User: A lone tryptophan sits among arginines at a site on octanoyltransferase from Pseudomonadota, the target of this 68-residue minibinder.

Target: MIPDLVWEVADGLTDYPAALARMQELAAAIRAGTEPERIWLVEHPPLYTAGTSADPAELVDPARLPVFEAGRGGRYTYHGPGQRTVYVMLDLAARGRDVRRFVASLEQWLIAALGDFGITAHIIPGKIGVWVDGKRGLAKIGAIGIRVQRWVSFHGISLNVDPELADFEGIIPCGLSDPVTSLRAEGSNATMMQLDAALRRHLPAMLSRLAI

Starting binder: DKKERIIDKFPEEFEKLAREKGIDPEDIDQTLFYEIYQKRGELSEKEIYEKALKLIEKSLKKLLEAQQ

This is the structural model for those sequences.
Amino acid sequence: MIPDLVWEVADGLTDYPAALARMQELAAAIRAGTEPERIWLVEHPPLYTAGTSADPAELVDPARLPVFEAGRGGRYTYHGPGQRTVYVMLDLAARGRDVRRFVASLEQWLIAALGDFGITAHIIPGKIGVWVDGKRGLAKIGAIGIRVQRWVSFHGISLNVDPELADFEGIIPCGLSDPVTSLRAEGSNATMMQLDAALRRHLPAMLSRLAI
Amino acid sequence: DKKERIIDKFPEEFEKLAREKGIDPEDIDQTLFYEIYQKRGELSEKEIYEKALKLIEKSLKKLLEAQQ
């Protein structure tokens, strides 16, 4: 555990508009030097978010779930129970001012955590997120979507433990369906709490990859 | 890799252009660098360069208009 970084795990389901507002407040406070950096682990009620690159045609079933504008980079995504969402608020100005390195460090963090459960994940150049070639074929098990304002990050990553995968069917990114999977669908019995512990265990390595 | 080098240079070029126009580089929404990086597998080297320049120009235009 890094002494100045806050590791916070929410109880129950977190309201998305409240989480977005809180992330924006924390990012401003981190920039101002009045709050520490924070890793914030949540689960949301079932919902979709629209990133800055979202195309309305990608929202195939707009009545299925509530939709929120997120302001993060990327397209549509899903959040819901059984998906661990991790909001990553780091002062990148103090950590090298390198968005590409930040994304790569998040990718390796997810890969390392999944490895603790025997899941071999990998990246695909040009397809942000982490992927497995497993029981559902080539499929995404973790998503990455970030925002960086005044060199402070917010938003972050998600990992599918046991979400309702059918809920992903209400969104289709840009003319191509990216198949999705989860730890449960790949045959792992890992719990949310076990995944949280693995993410915490691999956090020092993730942060060290950001070092100048 | 040539694509990676192109992507690496745009933060510096963008900040230089912002300073030339009287915009504080810290006011830049660095999410645009993530968006360029996100597209790297879908685009040729030339397309990455052209898209990055368009995004830089669009972002600077928005910042200049917000100052009006």

How do they fit together?

Reply: Every structure and binding outcome here is computed, not measured. An acidic binder loop meets target Arg31, Arg97, Arg147 and Arg150 and pairs its backbone with target Val148. The binder's second helix covers target Val99, Val103 and Ile128, while its first offers acidic side chains to target Arg100. Each round mutates the baseline, the best design so far, and is judged against it.

User: What is the expected binding outcome of p.Tyr34Gln?

Reply: Probably diminished binding. Binder Tyr34, in the second helix, lies against target Val103, Ile128 and Ile146 and hydrogen-bonds to the Ile144 backbone. The variant has no reliable pose, but glutamine seems a poor substitute for a ring on this greasy patch.

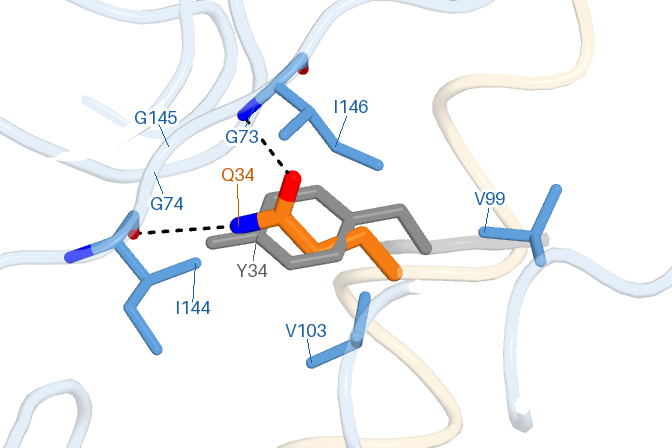
The p.Tyr34Gln site, with the old side chain gray, the new one orange and target residues, including Val103, Ile144 and Ile146, blue. In every panel, a dashed line is a polar contact in that particular model; some don't hold up in repeat predictions, and the text doesn't count them.

User: Does p.Asp29Tyr make this a weaker binder?

Reply: Yes, a weaker one is predicted. In the binder's loop, Asp29 forms a salt bridge with target Arg147. Tyrosine removes the charge and adds bulk, either of which could hurt, though the variant cannot be placed confidently.

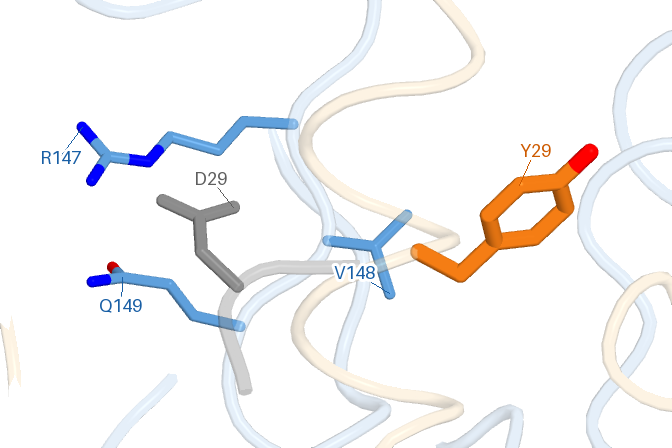
The p.Asp29Tyr variant laid onto the earlier pose, beside target Arg147, Val148 and Gln149.

User: Is p.Glu26Ala predicted to strengthen or weaken binding?

Reply: Predicted to weaken it. Glu26, in the same binder loop, pairs with target Arg31 and Arg97. The new pose is uncertain, but alanine cannot make those salt bridges, which plausibly explains the loss.

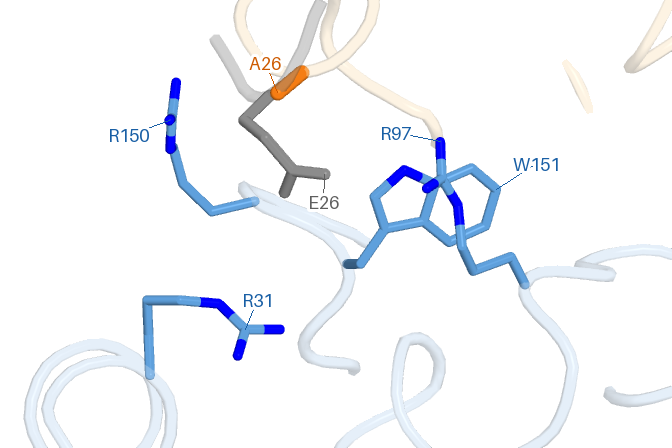
The p.Glu26Ala site with target Arg31, Arg97, Arg150 and Trp151.

User: What is expected of p.Thr31Lys/p.Arg40Gln/p.Gly41His?

Reply: Probably greatly diminished binding. The binder's loop residue Thr31 rests on target Arg147 and hydrogen-bonds to the Val148 backbone, while its second-helix Arg40 and Gly41 only graze target Pro125 and Gly126. No dependable pose emerges. A long, positive lysine near target Arg147 is a suspect, but no mutation can be blamed individually.

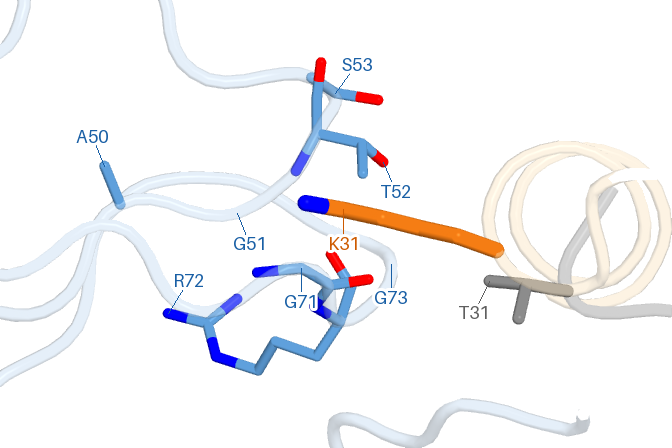
The p.Thr31Lys site, with the variant laid onto the earlier pose, near target Thr52, Ser53 and Arg72.

User: Might p.Glu26Lys make the binder weaker?

Reply: Yes, it is modelled as weaker. The binder glutamate that attracts target Arg31 and Arg97 becomes a lysine that should repel them, though its placement is unresolved. Together with the alanine result, this suggests that negative charge matters here.

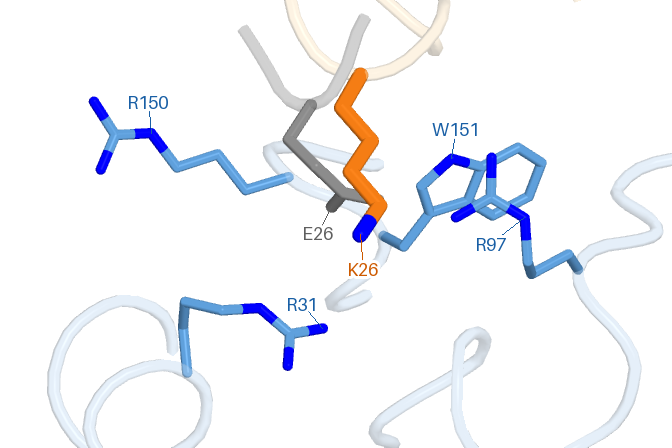
The p.Glu26Lys site with target Arg31, Arg97, Arg150 and Trp151.

User: Should p.Gln38Arg strengthen or weaken binding?

Reply: It is predicted to strengthen it, and becomes the baseline. Binder Gln38, in the second helix, touches target Ile128; arginine keeps that contact and also reaches target Gly74. Binder Glu35 gains a hydrogen bond to that glycine's backbone, and binder Ile7 meets target Arg100. These additions apparently outweigh binder Asp8 approaching the like-charged target Asp98.

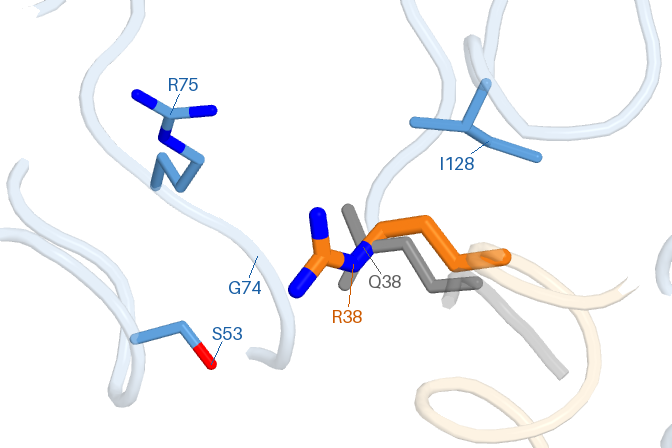
The p.Gln38Arg site with target Ser53, Gly74, Arg75 and Ile128.

User: What outcome is expected from p.Tyr37Trp?

Reply: Probably diminished binding, so the baseline stays. The binder's second-helix Tyr37 lies against target Arg100, Val103 and Ile128 and hydrogen-bonds to target Glu107. Tryptophan retains only Arg100, and the pose shifts. Losing the hydroxyl and the wider packing is a likely cost.

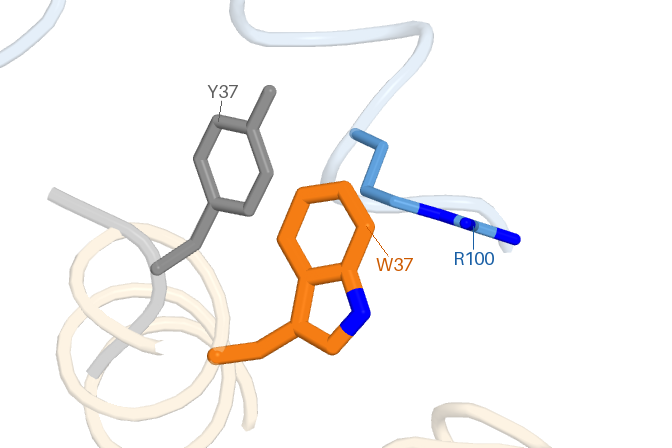
The p.Tyr37Trp site beside target Arg100, with the old binder laid onto the new pose.

User: Could you tell me whether p.Thr31Ala/p.Tyr37Trp/p.Gly41Glu gives a weaker binder?

Reply: Not weaker; it is predicted to be stronger, and all three mutations enter the baseline. In a shifted pose, binder Ala31 gives up threonine's hydrogen bonds and nestles against target Ile146, Arg147 and Val148. Binder Trp37 again touches only target Arg100, and binder Glu41 has no consistent partner. Since the tryptophan alone scores as a loss, one or both companions apparently compensate. A small nonpolar residue may suit the target strand, but alanine's effect is not isolated.

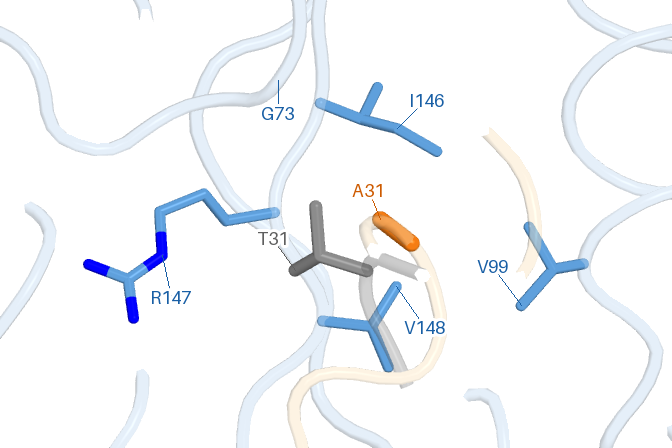
The p.Thr31Ala site with target Val99, Ile146, Arg147 and Val148.

User: Is p.Leu32Glu predicted to strengthen or weaken binding?

Reply: Predicted to weaken it. Binder Leu32, early in the second helix, brushes target Thr52, Arg72 and Gly73; glutamate brushes only Thr52. The binder's loop even gains backbone hydrogen bonds, so the contacts do not readily explain this result.

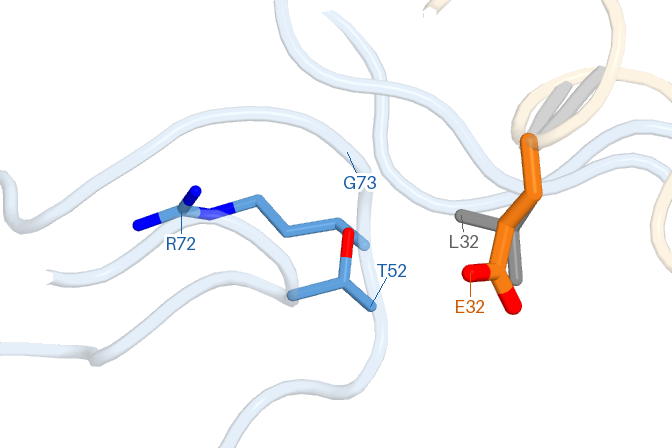
The p.Leu32Glu site with target Thr52, Arg72 and Gly73.

User: And the expected outcome of p.Leu32Ser?

Reply: Probably diminished binding, so leucine stays. Serine loses leucine's light contacts, binder Asp29 loses its salt bridge to target Arg147, and binder Ala31 leaves target Val148. With both polar replacements faring worse, leucine may help support the neighboring loop.

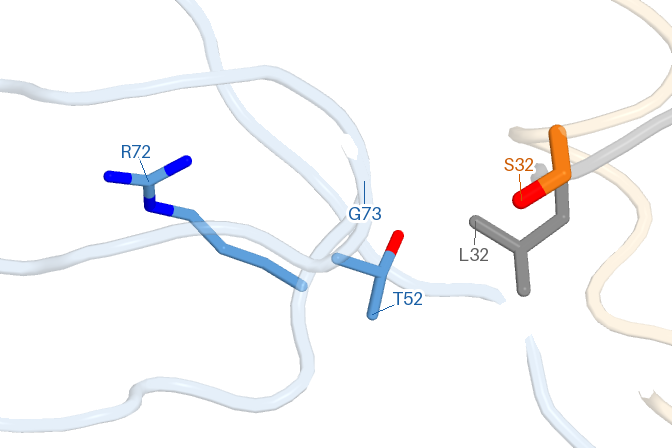
The p.Leu32Ser site with target Thr52, Arg72 and Gly73.

User: Does p.Arg38Gln make this a weaker binder?

Reply: Not weaker; far stronger, in fact, by prediction, and it becomes the baseline. Binder Arg38 by now only hydrogen-bonds to the target's Gly126 backbone. Glutamine keeps that bond and adds packing against target Gly126 and Ile128. The pose shifts, with salt bridges forming from binder Glu4 and Asp8 to target Arg100, and from binder Asp24 to target Arg150. This undoes an earlier favorable mutation, suggesting that the preferred side chain depends on its neighbors and on how the helix sits.

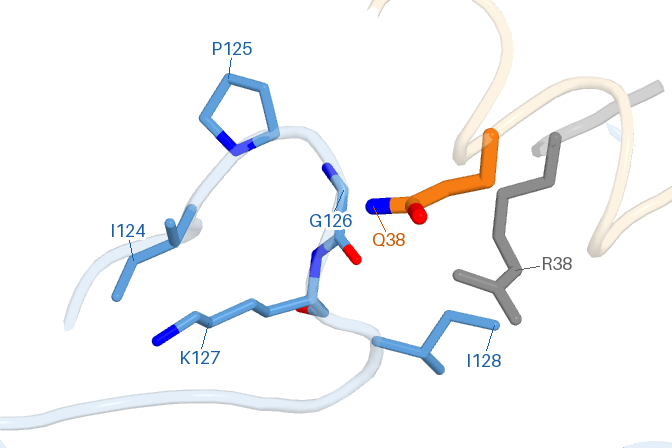
The p.Arg38Gln site with target Pro125, Gly126, Lys127 and Ile128.

User: Would p.Asp27Tyr strengthen or weaken binding?

Reply: It is predicted to weaken it greatly. The binder's loop residue Asp27 forms a salt bridge with target Arg150, whereas tyrosine merely leans on it. The pose shifts and the salt bridges just gained disappear, so this charge may help position the whole binder.

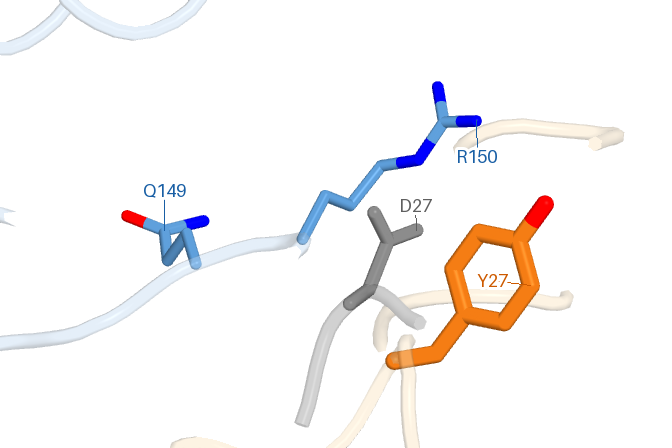
The p.Asp27Tyr site with target Gln149 and Arg150.

User: What is the expected outcome of p.Glu26Asn/p.Asp27Pro/p.Ala31Val?

Reply: Probably much diminished binding. Binder Glu26 pairs with target Arg31 and Arg150, but asparagine only skims Arg150. Binder Pro27 trades aspartate's salt bridge for a backbone hydrogen bond with target Gln149. Binder Val31 keeps alanine's contacts and adds target Arg147. Lost negative charge is the likeliest cause, although this round cannot separate the mutations.

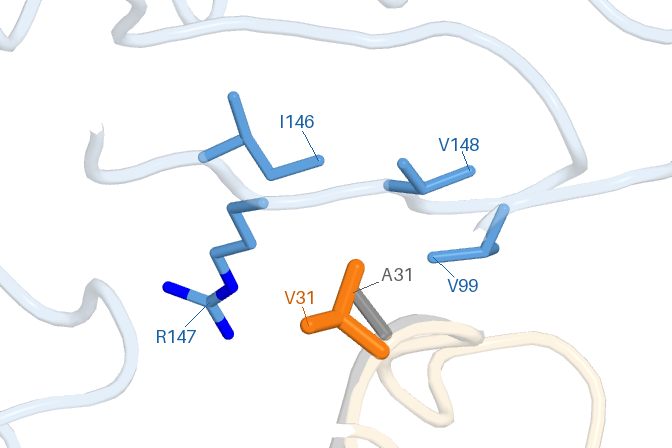
The p.Ala31Val site with target Val99, Ile146, Arg147 and Val148.

User: On the present baseline, does p.Asp29Tyr make a weaker binder?

Reply: Yes, far weaker in the prediction. Binder Asp29 rests against target Arg147 and hydrogen-bonds to the Val148 backbone. Tyrosine instead meets target Val99 and Trp151, with the binder in a different pose. The ring seems to fit the original arrangement poorly in either background.

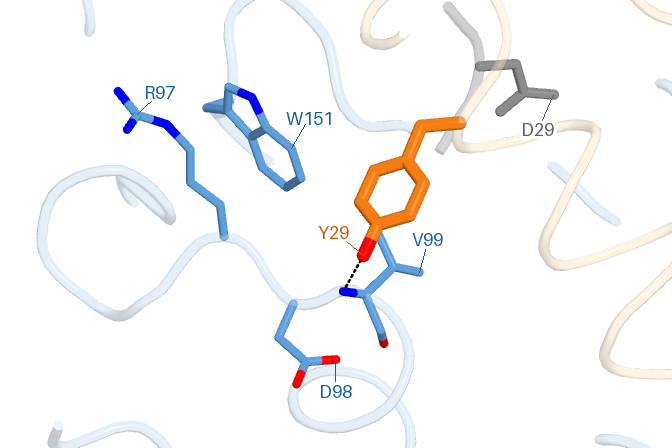
The p.Asp29Tyr site near target Val99 and Trp151, with the old binder laid onto the new pose.

User: Is p.Tyr34Arg predicted to strengthen or weaken binding?

Reply: Predicted to weaken it sharply. Binder Tyr34 sits among target Val99, Arg100, Val103 and Ile128, and the arginine variant has no trustworthy pose. Like glutamine, it presumably sacrifices aromatic packing, and it would also bring positive charge near target Arg100.

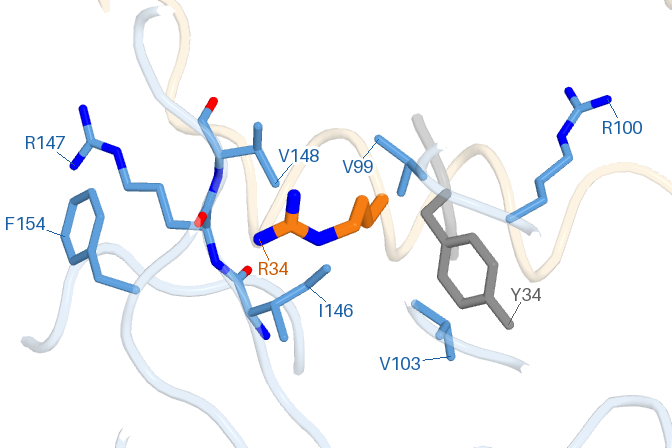
The p.Tyr34Arg variant laid onto the earlier pose, near target Val99, Arg100, Val103 and Ile146.

User: Which design ranks highest overall?

Reply: The baseline from the p.Arg38Gln round, predicted to bind far better than the start, with a confidently modelled interface. With glutamine restored, its net change is p.Thr31Ala/p.Tyr37Trp/p.Gly41Glu.

Final binder: DKKERIIDKFPEEFEKLAREKGIDPEDIDQALFYEIWQKREELSEKEIYEKALKLIEKSLKKLLEAQQ

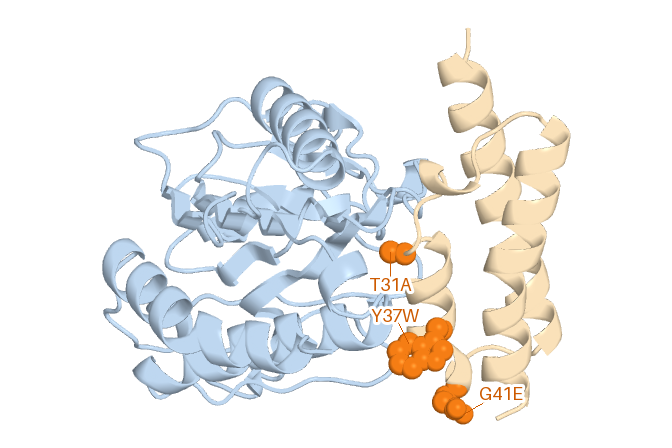
The whole final complex, with the target pale blue, the binder pale orange and side chains that differ from the start as orange spheres.

User: What does this target want from a binder?

Reply: The predictions favor an acidic loop beside an aromatic anchor. Binder Asp24, Glu26 and Asp27 face target Arg150, with Glu26 also reaching target Arg31. Binder Asp29 lies against target Arg147, and binder Glu4 and Asp8 pair with target Arg100. Binder Gln30, never varied, ties the loop to target Val148 and Trp151, while binder Tyr34 covers the hydrophobic patch around target Val103 and Ile128.

They also favor leucine at binder position 32, and the small Ala31 with Trp37 and Glu41 as a set. Alongside that set, neutral Gln38 is preferred to arginine. They disfavor removing or reversing the loop's negative charges, putting tyrosine at binder position 27 or 29, introducing Trp37 alone, and replacing binder Leu32 or Tyr34 with polar or charged side chains.